A nanobody against the toxin ParE4

The starting design was a nanobody of 117 residues set against a largely helical face of ParE4, a toxin from Caulobacteraceae. All structures and binding effects described here were predicted by computation, and none was measured.

Target sequence: MSARYSNAAKRDLIAIYLDGEAMFGSRQAEAYTTGLGATVRMIGDYPLASRLRTELDLPVRVRTYKAHVIIYVIEEGGVLVLRFRHGHEDWQSDPLGGDVHKDTQ

Starting nanobody, numbered sequentially along the chain: QVQLVESGGGLVQAGDSLRLSCAASGRTDSVGAMGWFRQAPGKERERVASILWSLGVADYADSVKGRFTISRDNAKRTLYLQMNTLKPEDTAVYYCAASRGYNVLYWGQGTQVTVSS

Computed backbone of the complex, before any changes:
């Protein structure tokens, strides 16, 4: 099963890398973002493992990786990752963060 | 120490394409994010595109999205910018950049791109 990133998700991943590089150095930032990528691949293999969150007004699925949550949907072509949000953010009230609606494929 | 050398700039007509190259040398393992910036006369330098070296994930300024493509050749430690459907407003000096975190640590000397109508 293929998994793709929205444009907002790509920007999130770059920001996660840059923040991690600034705080912990390139090695740790690379390891962390590589782990996020591996988790996205696992989501592609098992897209139904996370339940659909209908309570969130926008029905999305959520998977946690360390300090971040991966917000995704299942489409005809496979998994689309909509955002990577920090777990300390109030992502449950606004899972898409405002701008993602413009970056549908 | 990282040295960045751009090439590939020139004078072209609107609608043409150009490919810029940036050869990186020195201690390039110390930077994991690279990008292209540009500066038009009388304007501030602006980001055009960024790429994470290891994952190949790229992000673009809205003004170039769909027209420009950033890529890299890891073996040559070379960054590219493919610029398609060029417009007069793309006229600028284009700079290769390498960063640690959000701080750009290294700049190239720049290569001029001029797009005439």
């Amino acid at each position: 099963m293929s998994a793709r990133y929205s444009n907002a998700a790509k920007r999130d991943l770059i920001a996660i890398y840059l923040d991690g590089e600034a705080m912990f150095g390139s090695r740790q930032a690379e390891a962390y973002t590589t782990g996020l990528g591996a988790t996205v691949r696992m989501i592609g293999d098992y897209p139904l493992a996370s339940r659909l969150r209908t309570e969130l007004d926008l029905p999305v699925r959520v998977r946690t990786y360390k300090a971040h949550v991966i917000i995704y949907v299942i489409e005809e072509g496979g998994v689309l990752v909509l955002r990577f949000r920090h777990g300390h953010e109030d992502w449950q009230s606004d899972p898409l963060g405002g701008d993602v609606h413009k970056d549908t494929q | 120490q990282v040295q960045l050398v751009e090439s590939g700039g020139g004078l072209v007509q609107a609608g043409d394409s150009l490919r810029l190259s940036c050869a990186a040398s020195g201690r390039t393992d110390s930077v994991g994010a690279m990008g292209w910036f540009r500066q038009a006369p009388g304007k501030e330098r602006e980001r055009v595109a960024s790429i994470l070296w290891s994952l190949g994930v790229a992000d673009y300024a809205d003004s170039v999205k769909g027209r420009f493509t950033i890529s890299r050749d890891n073996a040559k430690r070379t960054l590219y910018l493919q610029m398609n459907t060029l417009k007069p407003e793309d006229t600028a000096v284009y700079y290769c950049a390498a960063s640690r975190g959000y701080n750009v640590l290294y700049w190239g000397q720049g290569t001029q791109v001029t797009v005439s109508s």

In CDR2, L52 rested on target I14 and Y17, S54 on E30, L55 on T33, and V57 on K10 and L13. Nanobody D59 and D62 formed salt bridges with target R11. In CDR3, R100 and G101 met target E21, while Y102 reached L18 and D19. Below, replaced residues are always the nanobody's, and each variant is compared with the reference, the best design up to that point.

S99P, in CDR3, was strongly favored by the calculation. Serine had only grazed target L18 and E21, whereas proline packed against E21. In CDR2, S54 gained a hydrogen bond to target E30, and S50 took over the contact with target I14 from L52. Proline restricts the backbone and may have held CDR3 in a shape that seated the other loops better. This variant became the reference.

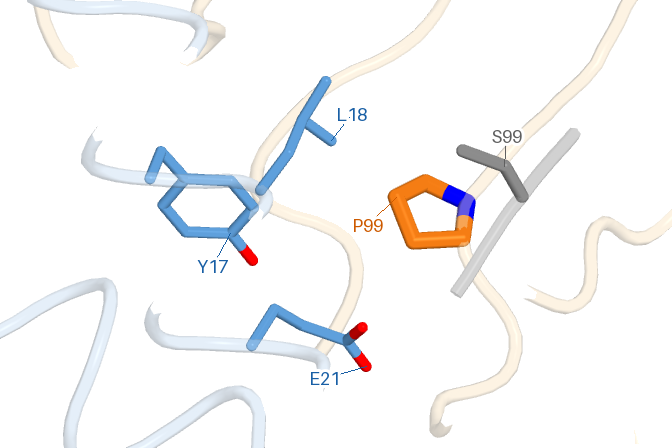
S99P near target Y17, L18 and E21, with the old side chain gray, the new one orange and target residues blue. The close-ups each come from a single predicted structure, whose polar contacts are dashed; only those that persist from model to model count as bonds in the text.

L52I with the reversion P99S was strongly disfavored. Leucine had lain on target Y17 and T33, while isoleucine met I14, Y17 and L18, and S99 hardly reached E21. The nanobody shifted, and CDR1 lost its contacts with target Y17 and S26. Removing the proline could account for much of the loss.

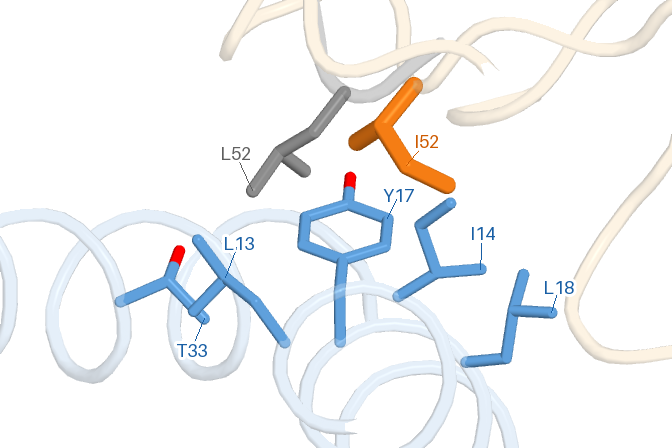
L52I among target L13, I14, Y17, L18 and T33.

The calculation was indifferent to Y102R, and the reference stood. Tyrosine by now only brushed target E21 and A22, and arginine found no lasting partner, suggesting that this CDR3 side chain contributed little.

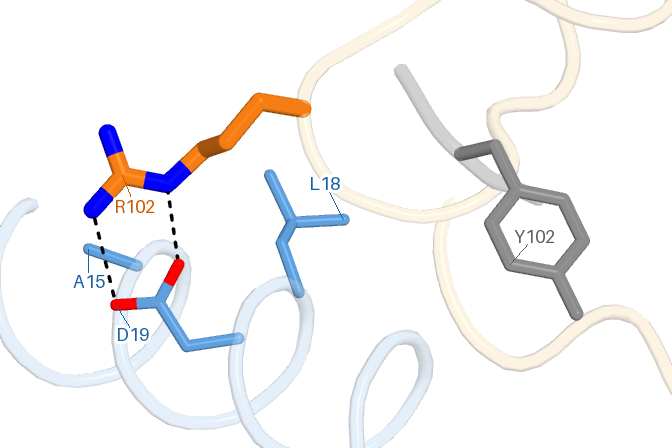
Y102R near target A15, L18 and D19, with the old binder laid onto the new pose.

L55I together with P99V was heavily disfavored. Residue 55 moved from target G37 to L13, valine scarcely touched L18 and E21, and the hydrogen bond from S54 to target E30 disappeared. Valine is similar to proline in size but lacks its ring, so backbone restraint may have been what was missing, although L55I could share the blame.

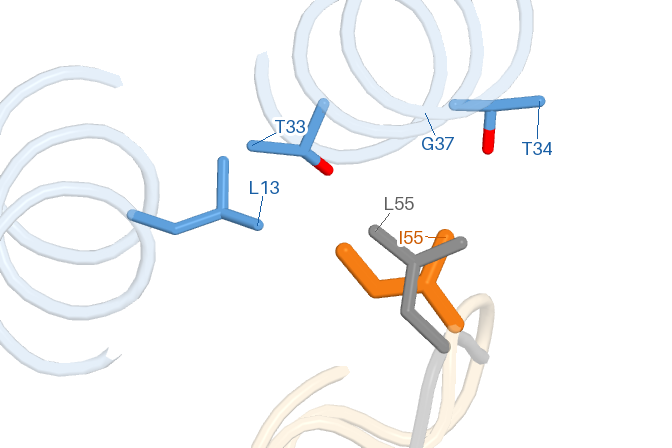
L55I beside target L13, T33, T34 and G37.

The calculation favored G32F combined with Y102R. Glycine in CDR1 had offered a backbone hydrogen bond to target Y17, whereas phenylalanine spread across Y17, S26 and E30. R102 remained marginal. Since Y102R alone had been neutral, the gain probably came from the ring covering previously unused surface. Both replacements entered the reference.

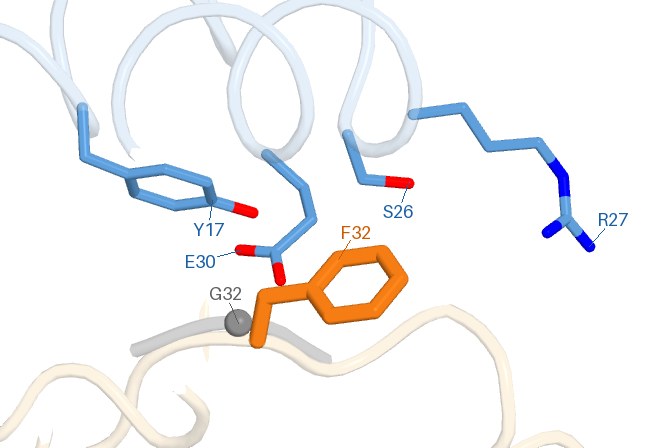
G32F against target Y17, S26, R27 and E30.

L52W was strongly disfavored. Leucine had nestled among target L13, I14 and Y17, and with tryptophan no reliable binding arrangement was predicted. The indole was probably too large for this hydrophobic site.

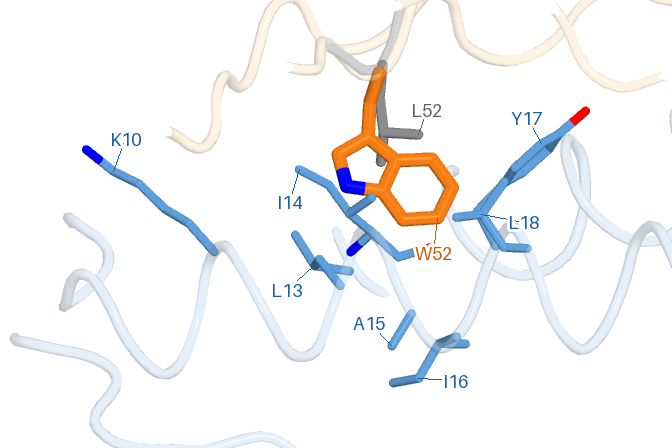
L52W near target L13, I14 and Y17, with the variant laid onto the earlier design's pose.

S54G paired with L55Y was also disfavored by a wide margin. Leucine had only skimmed the target, whereas tyrosine packed on Y5, L13, T33 and G37 and hydrogen-bonded to the backbone of the latter two. Glycine, however, gave up the bond to target E30, and the nanobody moved, losing its CDR1 contacts with S26 and the salt bridge from D59 to R11. The local gains apparently did not repay those losses.

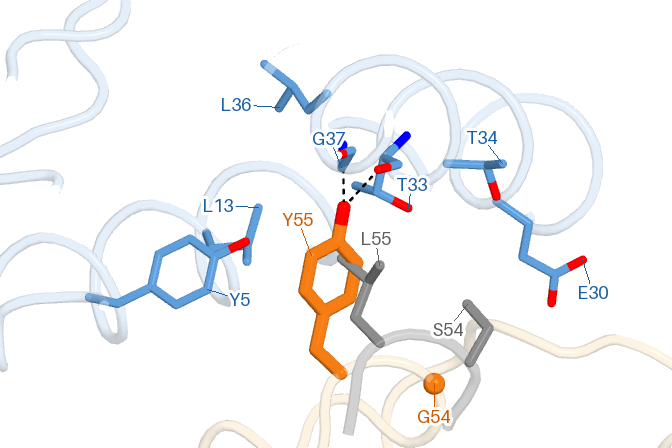
L55Y and S54G near target Y5, L13, E30, T33 and G37.

The calculation disfavored S50F with S54R. Phenylalanine extended the contact at position 50 from target I14 to Y17 and L18, but arginine formed no stable interaction in place of the serine's bond to E30, despite its complementary charge. The nanobody again shifted away from target S26, and either larger side chain could have displaced it.

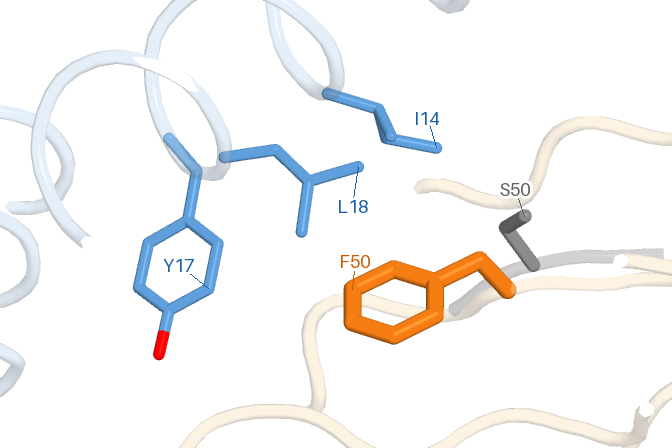
S50F against target I14, Y17 and L18.

S30L and F32N, both in CDR1, were jointly disfavored. Serine had hydrogen-bonded to target R27 and, through its backbone, to S26, and leucine kept neither bond. Asparagine still met Y17 and E30 but not S26, and S54 lost its bond to E30. Both replacements plausibly loosened this edge of the interface.

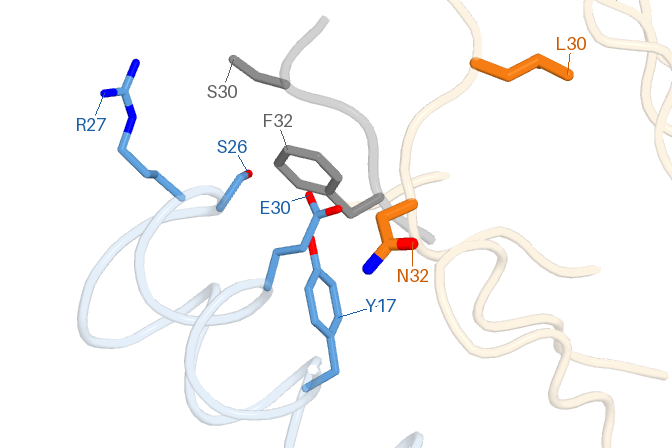
F32N and S30L near target Y17, S26, R27 and E30.

A33L with G101Y was strongly disfavored. Leucine in CDR1 added target I14 and L18 to the alanine's contact with Y17, but tyrosine lost the glycine's backbone hydrogen bond to E21. Crowding at position 33 or the loss of glycine's backbone freedom could explain the result.

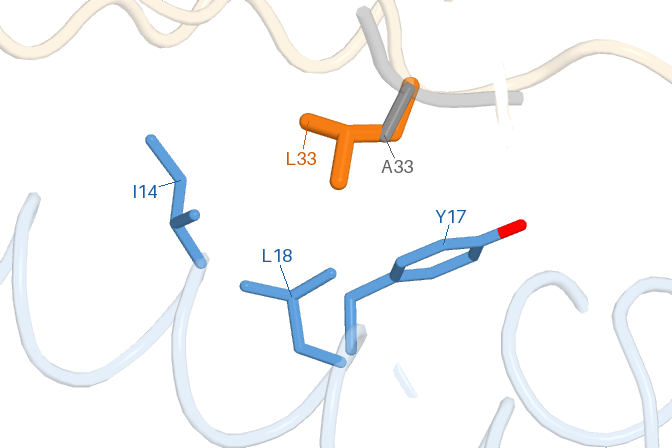
A33L against target I14, Y17 and L18.

S30A with V57T made no appreciable difference to the calculation and was not retained. Alanine kept the backbone bond to target S26 but lost the bond to R27. Threonine kept the valine's contacts with K10 and L13 but not those with Y5 and I14. The lost interactions were seemingly dispensable.

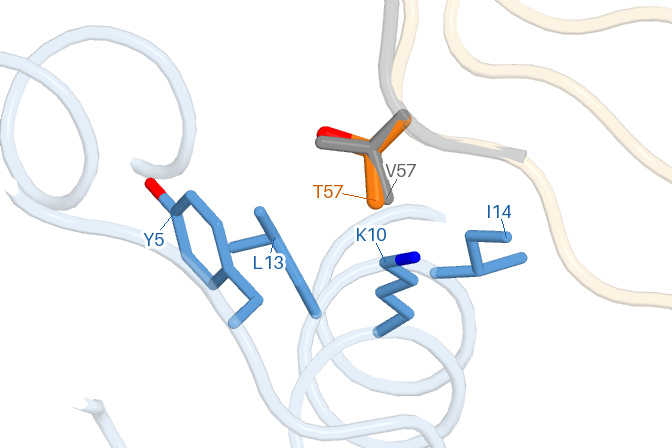
V57T near target Y5, K10, L13 and I14.

V57I with A58K was likewise neutral, leaving the reference unchanged. Isoleucine covered the same target residues as valine, and lysine, like alanine, made only glancing contact with K10. This part of CDR2 appeared fairly tolerant.

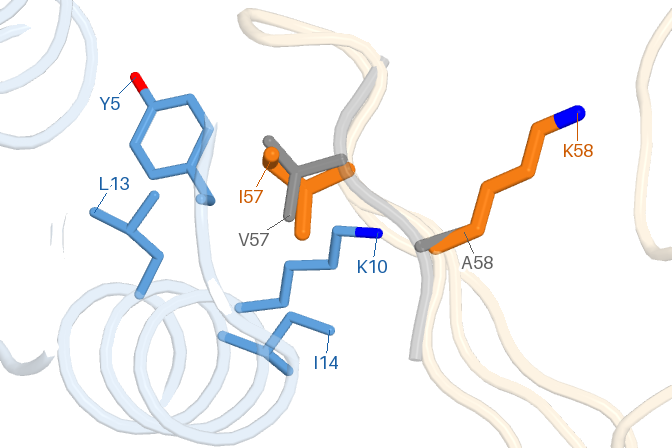
V57I and A58K beside target Y5, K10, L13 and I14.

The calculation strongly disfavored S54D with L55N. The serine had bonded to target E30 and the leucine had lightly touched L13, T33 and G37, but the variant could not be placed with confidence. Aspartate would bring a negative charge close to E30, and asparagine would remove a nonpolar side chain, so either may have contributed.

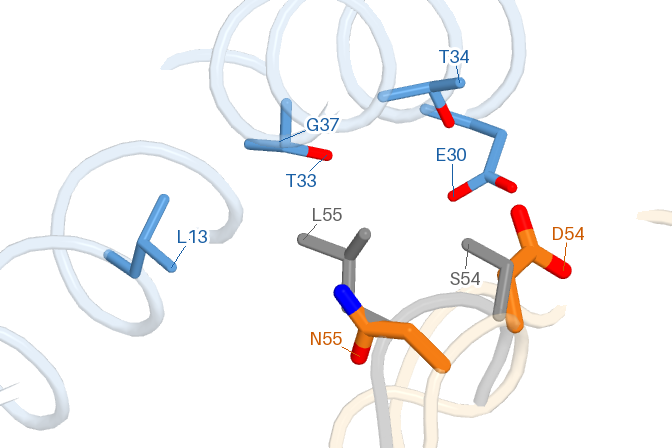
S54D and L55N near target L13, E30, T33 and G37, with the variant laid onto the earlier design's pose.

S30T together with S50I was favored. Threonine preserved the backbone bond to target S26 but not the bond to R27, against which F32 now packed. Isoleucine reached target L18 as well as I14. A moderately sized aliphatic group should suit those nonpolar neighbors, though neither replacement was tested alone. The pair was carried into the reference.

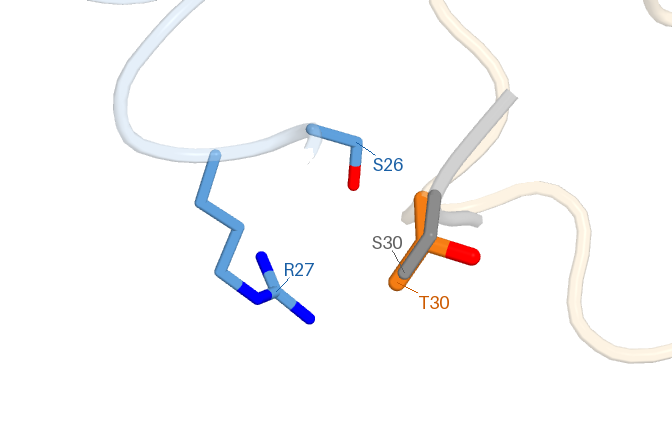
S30T beside target S26 and R27.

F32D with I50V was disfavored by the calculation. Aspartate lost the ring's contacts with target S26 and R27 and placed a like charge near E30, while valine no longer reached L18. The links from D29 to target R27, S54 to E30 and G101 to E21 also broke. Repulsion and thinner packing were both plausible causes.

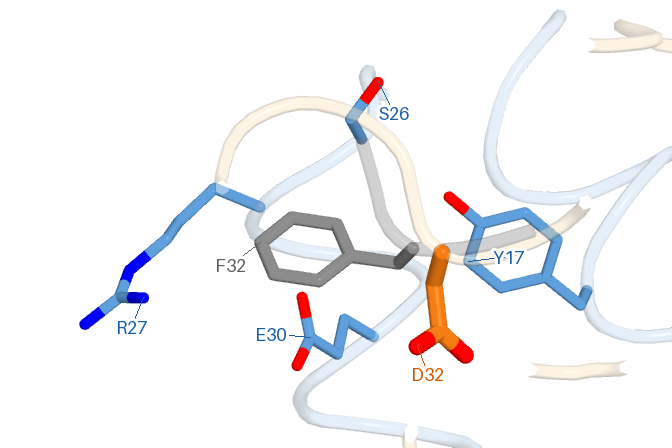
F32D near target Y17, S26, R27 and E30.

L55K combined with G101N was strongly disfavored. No dependable complex was predicted, so nothing could be seen to replace the leucine's light contacts or the glycine's bond to target E21. The contacts therefore could not show which replacement was responsible.

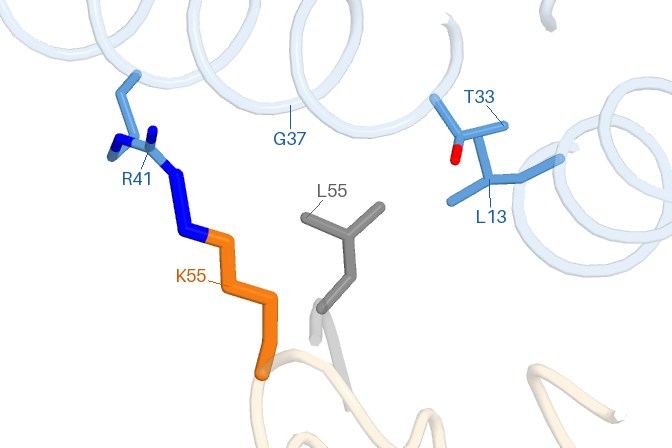
L55K near target L13, T33, G37 and R41, shown in close-up.

The calculation also heavily disfavored L52V with G101M. Valine retained target I14 and Y17 but fell short of L13, and methionine only grazed E21, without the backbone bond. Every variant altering either position had fared much worse, consistent with a need for leucine's shape at 52 and glycine's flexibility at 101, although glycine was never replaced alone.

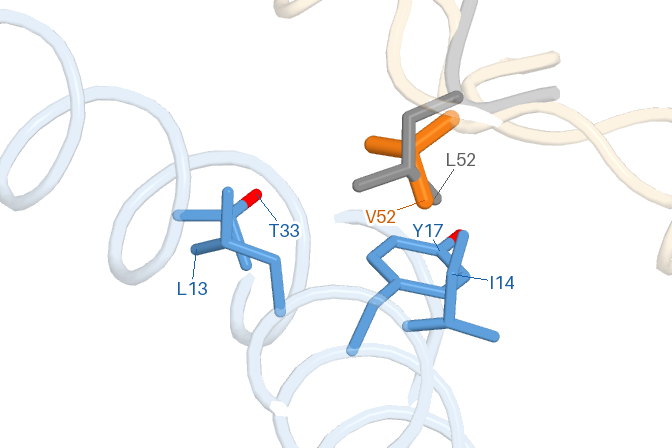
L52V among target L13, I14, Y17 and T33.

I50R with S54M was strongly disfavored. Arginine made little contact with target I14 and L18, where isoleucine had packed, and methionine lost the bond to E30. The nanobody shifted, breaking the links from D29 to target R27 and T30 to S26. A charge beside a hydrophobic patch and the missing hydroxyl were probably both costly.

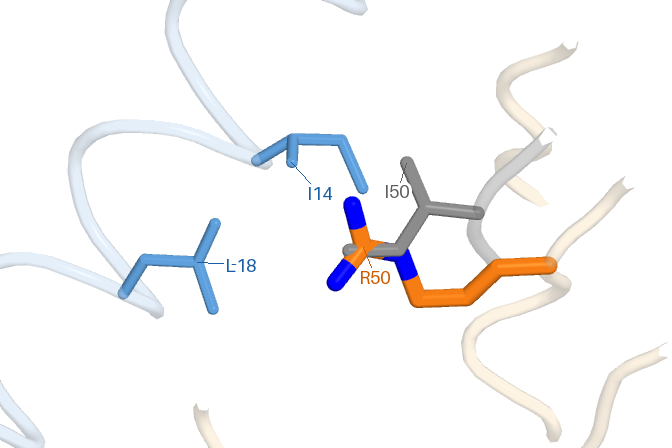
I50R beside target I14 and L18.

The best design thus carried S30T, G32F, S50I, S99P and Y102R. The calculation strongly favored it over the start and modelled its interface with confidence.

Final nanobody: QVQLVESGGGLVQAGDSLRLSCAASGRTDTVFAMGWFRQAPGKERERVAIILWSLGVADYADSVKGRFTISRDNAKRTLYLQMNTLKPEDTAVYYCAAPRGRNVLYWGQGTQVTVSS

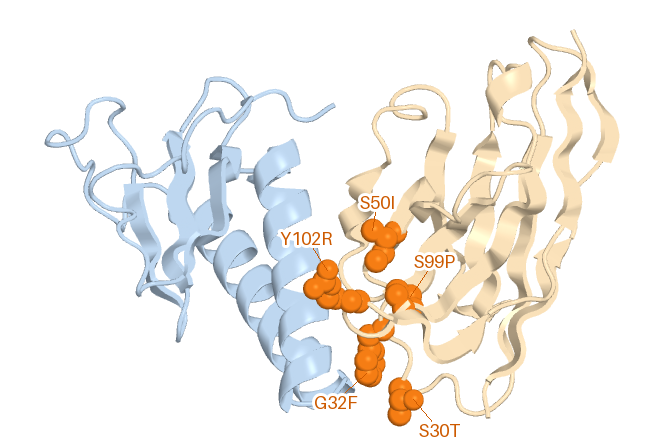
The final complex, with the target pale blue, the nanobody pale orange and side chains that differ from the start as orange spheres.

The predictions favored a binder that covers the hydrophobic patch of target L13, I14, Y17 and L18 with closely fitting side chains: leucine at 52, isoleucine at 50 and alanine at 33. They also favored phenylalanine at 32, spanning target Y17, S26, R27 and E30, and proline at 99. Around this core, the preferred design linked D29 to target R27, the backbone of residue 30 to S26, S54 to E30, and R100 and the G101 backbone to E21. Positions 57, 58 and 102 tolerated the replacements tried.

The predictions argued against tryptophan at 52 and, less certainly because the replacements came in pairs, against negative charge near target E30, positive charge beside I14 and L18, and replacing S54, L55 or G101. Added contacts at one position were no advantage in variants that shifted the nanobody and broke its surrounding hydrogen bonds.